Designing a nanobody against a cyanobacterial nucleotidyl transferase domain

How can a binder grip a helix and its adjoining loop, where nonpolar side chains lie among acidic groups and exposed backbone? It has to cover the oily surface while leaving the polar atoms with partners. The target here is a polymerase nucleotidyl transferase domain-containing protein from Cyanobacteriota, and the binder is a nanobody.

Target sequence: MVTREALLAFTQRLVECYAPEKVILFGSLARGEARWDSDADILVVMPFEGRHLAKIREMRRLCQVRFPLDLLVRRPEEIELRYRGGDPVVREALDHGELLHG

Starting nanobody: EVQLLESGGGEVQPGGSLRLSCAASGFTFSEKAMSWYRQAPGKQREWVSVIPALGSTKYAESVKGRFTISRDNAKNTLYLQMSSLRAEDTAVYYCAKFNDVLRIKSPEAVDYWGQGTLVTVKP

A model of the two together, with the target as the first chain:
């Protein structure tokens, strides 16, 4: 099971590396519905260059992820567009997520 | 042991420019977010800017567009380029290394401070 300590340590390294605008925990952990094998769902909002998957791979490598993690990164302008367009993941994160940083 | 040594402060006219430097030692500088704070006479110490290890720099609203934080990892040196200086920028400027990067804007998040360098913008 993903611990609060592990989430905090990951968030600290992420902010050290990137100083993102926001880091949001969402999904089952944020809702208090986690099982022993639940992934952590984390949305990172920040400007960046290049492709989303390349940035996610960089983040996973540099932040030394040591727990099951579904990591998403979105540019601030993407968040507004996706929220208004009904993106269920972005809406879940923004409406029901726990703000870890921002 | 961690040491942070600021320099480059001085007196300047309104609209002028200064470049502050902070020599860092005792830790792996390139892997850490670094920050500038300032303290005006009679005021609380306030956050000015942060530069993370890789990502985009951030600034307090009061200095955005006028100040530029940068770093030289080969020289273990943090910089603050200040331009379009105003009287309200008069303060002692501090280089800072964090214990808790999640609270970057809080002085209580800072592990180590430099001694400070005084910037005076003449009225």
């Amino acid at each position: 099971m993903v611990t609060r300590e592990a989430l905090l340590a990951f968030t600290q390294r992420l902010v050290e590396c990137y100083a993102p605008e926001k880091v949001i925990l969402f999904g089952s952990l944020a809702r208090g519905e986690a099982r022993w094998d639940s992934d952590a769902d984390i949305l990172v909002v920040m400007p960046f260059e290049g492709r989303h998957l390349a940035k996610i791979r960089e983040m996973r490598r540099l932040c030394q992820v040591r727990f099951p993690l579904d990591l998403l990164v979105r540019r601030p302008e993407e968040i507004e567009l996706r929220y208004r367009g009904g993106d269920p993941v972005v809406r879940e994160a923004l409406d029901h997520g726990e703000l870890l940083h921002g | 042991e961690v040491q942070l040594l600021e320099s480059g402060g001085g007196e300047v006219q309104p609209g002028g420019s200064l470049r502050l430097s902070c020599a860092a030692s005792g830790f792996t500088f390139s892997e850490k977010a670094m920050s500038w704070y300032r303290q005006a006479p009679g005021k609380q110490r306030e956050w000015v800017s942060v530069i993370p290890a890789l990502g985009s720099t951030k600034y307090a609203e009061s200095v955005k567009g006028r100040f530029t934080i940068s770093r030289d990892n080969a020289k273990n040196t943090l910089y603050l380029q200040m331009s379009s200086l105003r009287a309200e920028d008069t303060a002692v400027y501090y280089c800072a290394k964090f214990n808790d990067v999640l609270r970057i804007k809080s002085p209580e998040a800072v592990d180590y401070w430099g001694q400070g360098t005084l910037v005076t913008v003449k009225p």

All structures and binding outcomes here are computed predictions, with nothing measured experimentally. Numbering is sequential along each chain and follows no antibody scheme.

At the start, the binder's three loops share the site: CDR1 meets target E16, CDR2 runs along target residues 16 to 21, and CDR3 rests on the helix around target Q12 and V15. Each variant is made from, and compared with, the best design so far, called the incumbent.

1. Problem: What does I104→P in CDR3 do? Solution: The modelled interaction gets much weaker, and the starting design stays. Binder I104 only grazes target V15, yet with proline the nanobody cannot be placed reliably. So slight a contact hardly explains the loss; proline may distort the loop's backbone.

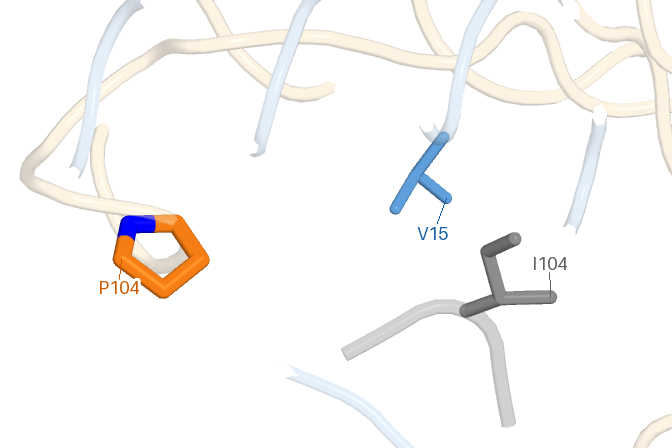
I104→P is overlaid on the earlier pose near target V15, with the old side chain gray, the new one orange and the target blue. The close-ups each come from a single predicted structure, whose polar contacts are dashed; some don't hold up in repeat predictions, and the text doesn't count them.

2. Problem: How does K58→G in CDR2 fare? Solution: It greatly weakens the modelled interaction and is dropped. Binder K58 hydrogen-bonds to the backbone of target A19 and P20, rests on A19 and forms a salt bridge with E21. The variant has no dependable pose, plausibly because glycine has no side chain to reach this loop.

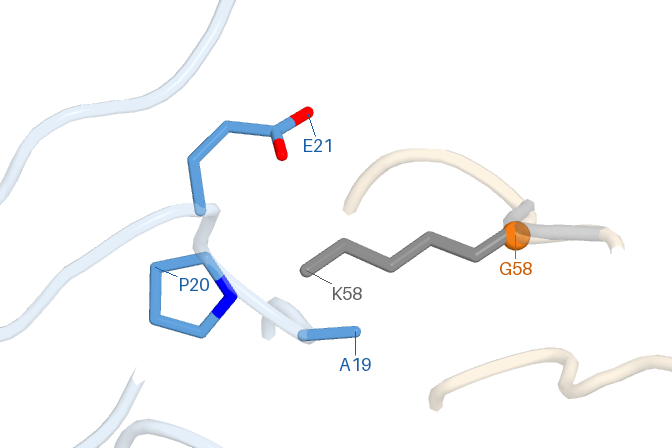
K58→G is laid onto the earlier pose beside target A19, P20 and E21.

3. Problem: What follows from P52→L in CDR2? Solution: The modelled interaction is weaker, so proline stays. Binder P52 sits against target Y18 and A19, and with leucine the binding arrangement becomes uncertain. Both residues are nonpolar, which suggests that the larger one lacks room.

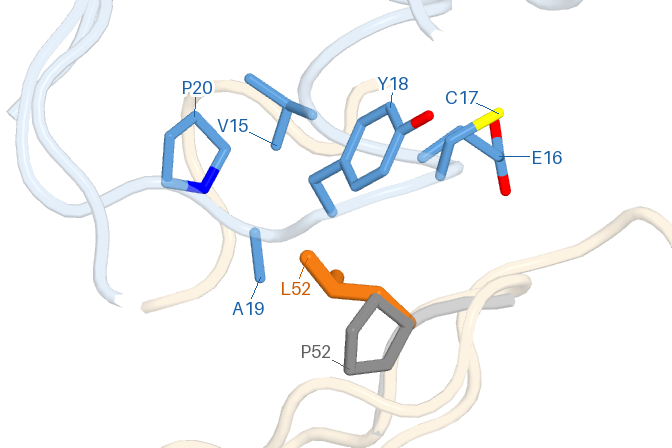
P52→L appears on the earlier pose with target V15 through P20.

4. Problem: What happens when S56→N in CDR2 accompanies I104→F in CDR3? Solution: The modelled interaction gets much stronger, and this variant becomes the incumbent. Binder S56 only brushes target Y18, A19 and P47, whereas the longer asparagine hydrogen-bonds to the P47 backbone. At binder position 104, a broad aromatic ring turns a glancing contact with target V15 into packing. Either mutation, or both, could supply the gain.

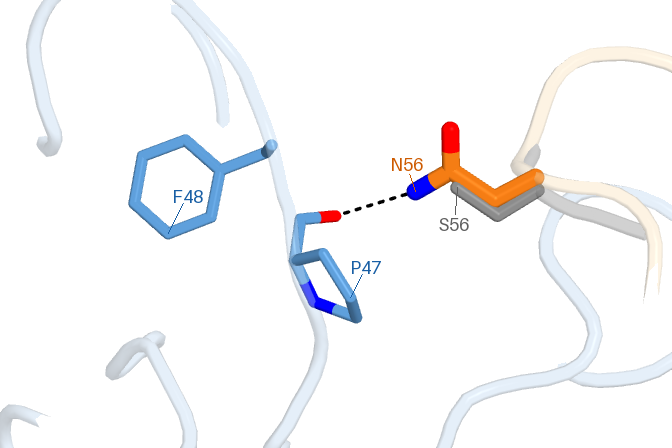
S56→N is shown with target P47 and F48.

5. Problem: What is the effect of V101→S in CDR3? Solution: A much weaker modelled interaction results, and valine is retained. Binder V101 lies against Q12, V15 and E16 on the target helix, while the serine variant finds no convincing placement. A small hydroxyl side chain is probably a poor cover for this patch.

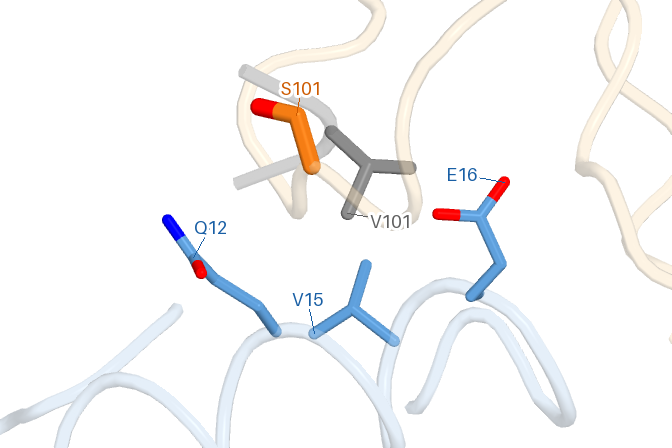
V101→S is overlaid on the earlier pose by target Q12, V15 and E16.

6. Problem: How do P52→A and L54→I act together in CDR2? Solution: The modelled interaction is about the same, and the incumbent stands. Alanine keeps proline's contacts with target Y18 and A19. Isoleucine keeps the backbone hydrogen bond to target C17 and the contact with Y18, but misses L62. Nearby, binder G55 loses its bond to target C17, and binder N56 trades its bond to target P47 for packing against Y18.

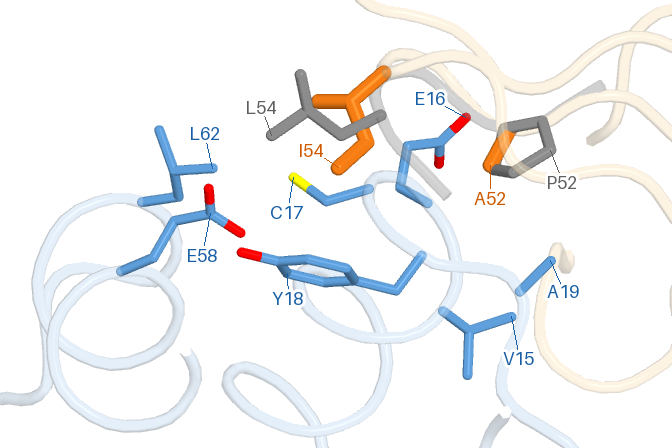
P52→A and L54→I are shown with target V15 through A19 and L62.

7. Problem: What about P52→I with L54→M? Solution: This pair leaves the modelled interaction far weaker and is discarded. The incumbent's two residues engage target C17, Y18, A19 and L62, but the variant gives no trustworthy pose to compare. Crowding at binder position 52 would fit the leucine result there, although neither mutation is isolated.

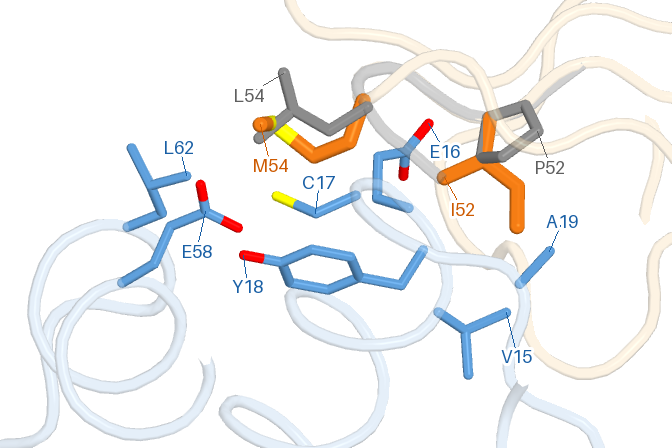
P52→I and L54→M are laid onto the earlier pose near target V15 through A19 and L62.

8. Problem: What does G55→I in CDR2 change? Solution: The modelled interaction weakens sharply, so glycine remains. Binder G55 makes a backbone hydrogen bond with target C17, and with isoleucine the complex is no longer predicted with confidence. A branched side chain may crowd the target or resist a turn that glycine adopts easily.

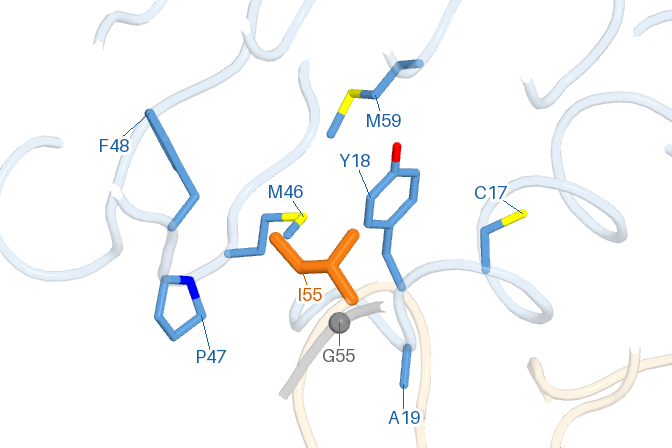
G55→I appears on the earlier pose among target C17 through A19 and M46 through F48.

9. Problem: How does P52→A fare alone? Solution: The modelled interaction gets stronger, and alanine joins the incumbent. Like proline, it contacts target Y18 and A19. Binder L54 now also presses on target C17, and binder N56 on target Y18, although the hydrogen bonds from binder G55 and N56 are lost. The smaller residue may let CDR2 settle more snugly. Comparison with variant 6 suggests that L54→I cancels this benefit.

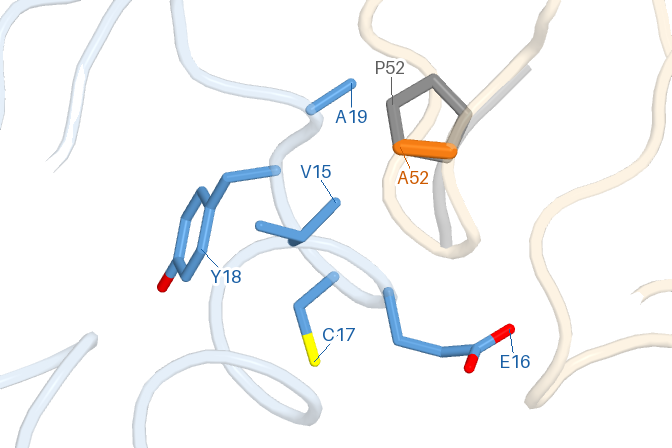
P52→A is shown against target V15 through A19.

10. Problem: What comes of K32→I in CDR1? Solution: The modelled interaction hardly changes, and lysine stays. Isoleucine rests on target E16, which lysine only skims. The backbone of binder E31 gains a hydrogen bond to target R13, while binder N56 exchanges its contact with target Y18 for a bond to the A19 backbone. These rearrangements bring no evident net benefit.

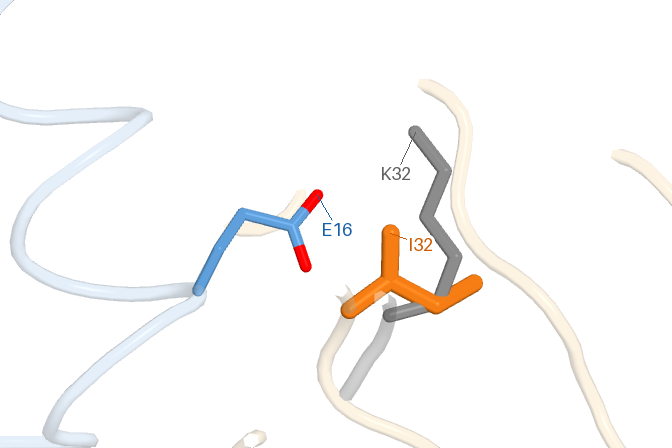
K32→I is shown beside target E16.

11. Problem: How does the complex respond to L54→G in CDR2? Solution: Its modelled interaction gets weaker, and leucine is kept. The backbone bond to target C17 survives, but packing against C17 and Y18 disappears, and binder N56 also leaves target Y18 for the A19 backbone. Nonpolar cover here appears to add something that the backbone bond cannot supply.

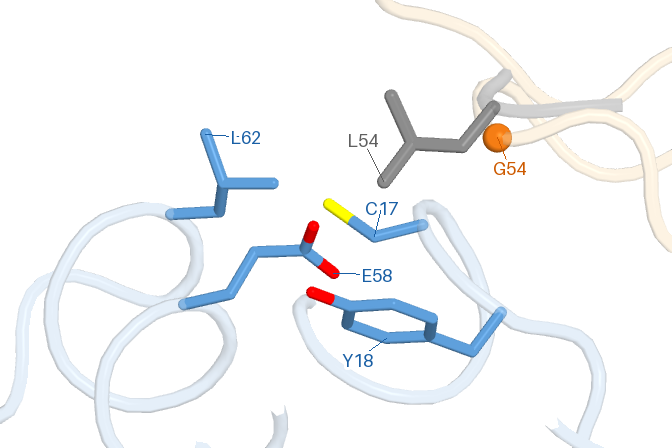
L54→G is shown with target C17, Y18, E58 and L62.

12. Problem: What does A52→Y in CDR2 do? Solution: It makes the modelled interaction much weaker, so alanine stays. The methyl group fits against target Y18 and A19, whereas tyrosine leaves the nanobody without a reliable pose. Together with the earlier variants, this points to a tight size limit.

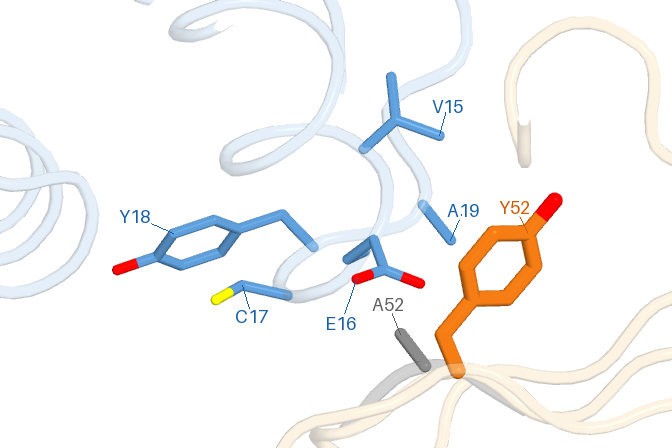
A52→Y is shown near target V15 through A19.

13. Problem: What results from L54→F in CDR2 with L102→Y in CDR3? Solution: The modelled interaction is far weaker, and neither is carried forward. Phenylalanine keeps the contacts with target C17 and Y18 and adds L62. Tyrosine loses target T11 but retains Q12, V15 and H101, and the backbones of binder residues 99, 101 and 102 gain hydrogen bonds to target Q12. Binder N56 slips off target Y18. These contacts do not explain so large a loss or show which mutation causes it.

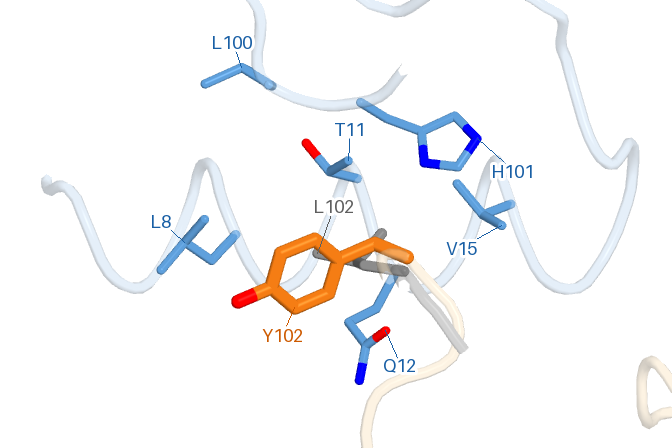
L102→Y is shown among target L8, T11, Q12, V15, L100 and H101.

14. Problem: How does L102→N in CDR3 compare? Solution: The modelled interaction holds about level, and leucine remains. Asparagine gives up packing against target T11, Q12 and V15. It keeps the backbone bond to target H101, adds packing and another hydrogen bond there, and bonds to the target L100 backbone. Binder D100 also bonds to target Q12. Polar contacts seem to compensate for the lost nonpolar ones.

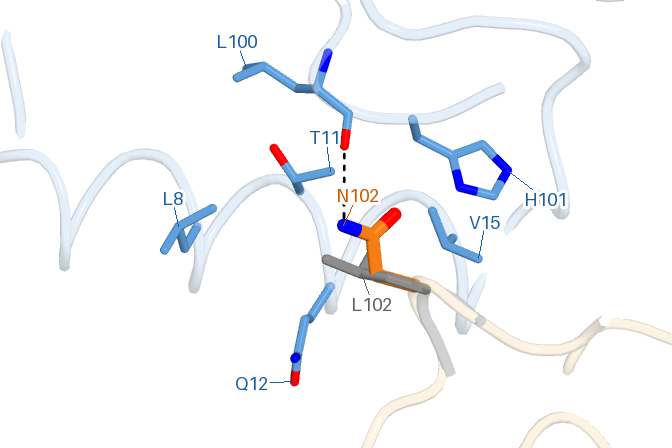
L102→N is shown with target L8, T11, Q12, V15, L100 and H101.

15. Problem: What happens with E31→I in CDR1 and D100→N in CDR3? Solution: The modelled interaction weakens greatly, and the incumbent holds. Originally these binder residues only brush target E16 and Q12, respectively. In the variant the nanobody shifts, with isoleucine against target R4 and asparagine bonded to target D95 and the L94 backbone. Binder A33 and N56 lose their packing against target E16 and Y18. The new contacts apparently make a poor substitute, though neither mutation can be blamed alone.

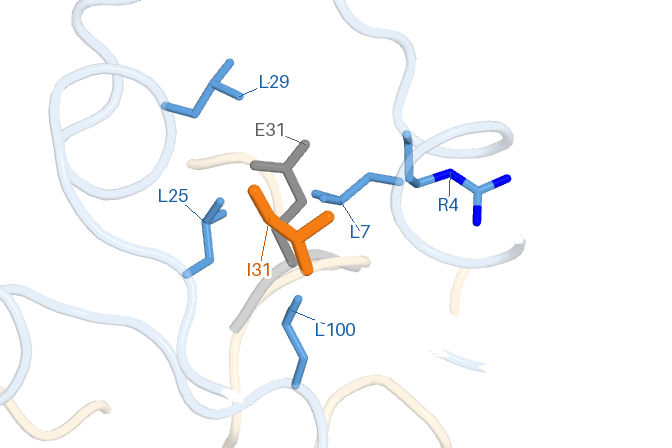
E31→I is shown near target R4, L7, L25, L29 and L100, with the old binder laid onto the new pose.

16. Problem: What do A33→N in CDR1 and K58→Y in CDR2 do together? Solution: They give a much weaker modelled interaction and are set aside. Binder A33 nestles against target E16 and bonds to it through its backbone, while binder K58 meets target A19 and E21. The variant cannot be positioned with confidence. Added bulk at either position could be responsible.

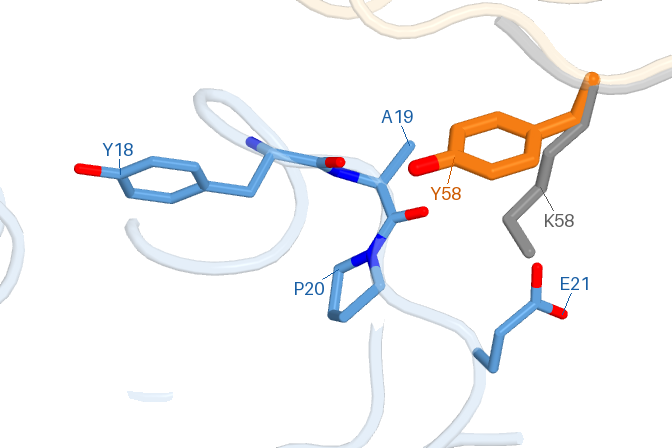
K58→Y is overlaid on the earlier pose beside target Y18 through E21.

17. Problem: What is the effect of K58→Q in CDR2? Solution: The modelled interaction strengthens, making this variant the incumbent. Lysine at this stage touches target A19 and forms a salt bridge with E21. Glutamine instead lies against target E21 and hydrogen-bonds to the backbone of A19 and P20. A neutral amide matched to exposed backbone seems worth more here than the charge pair.

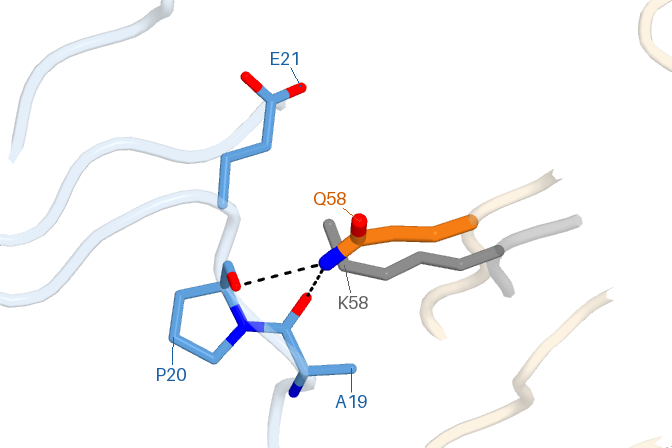
K58→Q is shown with target A19, P20 and E21.

18. Problem: How does L54→M in CDR2 fare alone? Solution: The modelled interaction is essentially unchanged, so leucine stays. Methionine preserves the backbone bond to target C17 and the packing against C17 and Y18, and also reaches L62. A flexible nonpolar chain seems to serve equally well, which casts more suspicion on P52→I in variant 7.

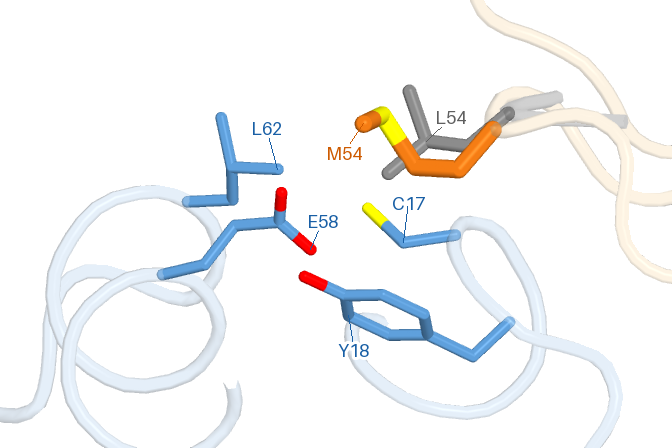
L54→M is shown beside target C17, Y18, E58 and L62.

19. Problem: What follows from E31→D in CDR1? Solution: There is no appreciable change in the modelled interaction, and the incumbent stands. Glutamate grazes target E16, and aspartate grazes R13 and E16. Shortening a peripheral side chain while keeping its charge probably disturbs little.

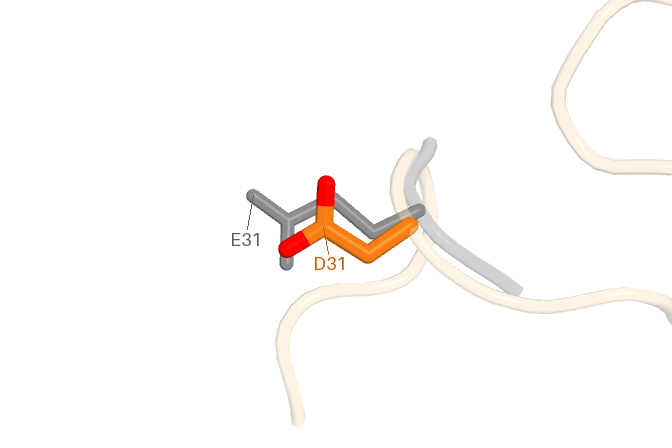
E31→D is shown with no target residue close enough to draw.

The best design overall is variant 17, which carries P52→A, S56→N, K58→Q and I104→F. Its modelled interaction is much stronger than that of the starting nanobody, and its interface is predicted with confidence.

Final nanobody: EVQLLESGGGEVQPGGSLRLSCAASGFTFSEKAMSWYRQAPGKQREWVSVIAALGNTQYAESVKGRFTISRDNAKNTLYLQMSSLRAEDTAVYYCAKFNDVLRFKSPEAVDYWGQGTLVTVKP

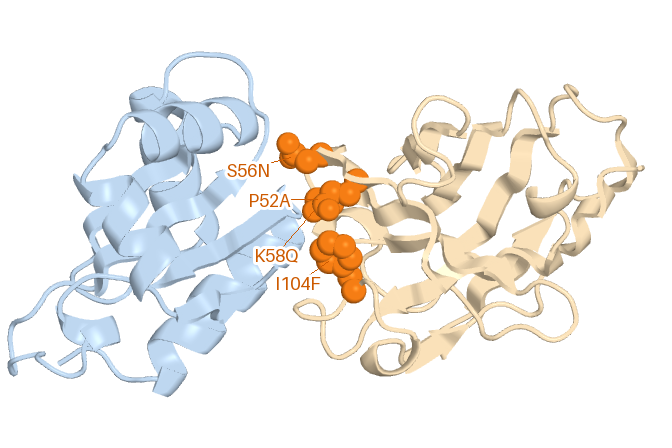
The final complex has the target in pale blue and the binder in pale orange, with side chains that differ from the start as orange spheres.

The predictions favor a binder whose CDR2 fits closely along the end of the target helix, with binder A53 and L54 making backbone hydrogen bonds to target E16 and C17. Binder position 52 does best with a small residue, alanine, and position 55 with glycine over isoleucine. Binder position 54 suits leucine or methionine to cover target C17 and Y18. At binder position 58, a long polar side chain reaches the target loop at A19 to E21, with glutamine preferred to lysine.

Along the target helix, the predictions favor nonpolar cover from binder V101 over target Q12, V15 and E16. Binder position 102 accepts either leucine against the helix or asparagine bonded near target H101. Binder F104, on target V15, A19 and H101, and binder N56, on target Y18, are supported as a pair. In CDR1, binder A33 and K32 meet target E16, although isoleucine does about as well as that lysine.

The changes to avoid, on these predictions, are bulk at binder positions 52 and 55, glycine at 54 or 58, serine at 101 and proline at 104. The pairs L54→F with L102→Y, E31→I with D100→N, and A33→N with K58→Y are also disfavored, though their members are not tested separately. At this site, a close fit appears to matter more than simply adding contacts.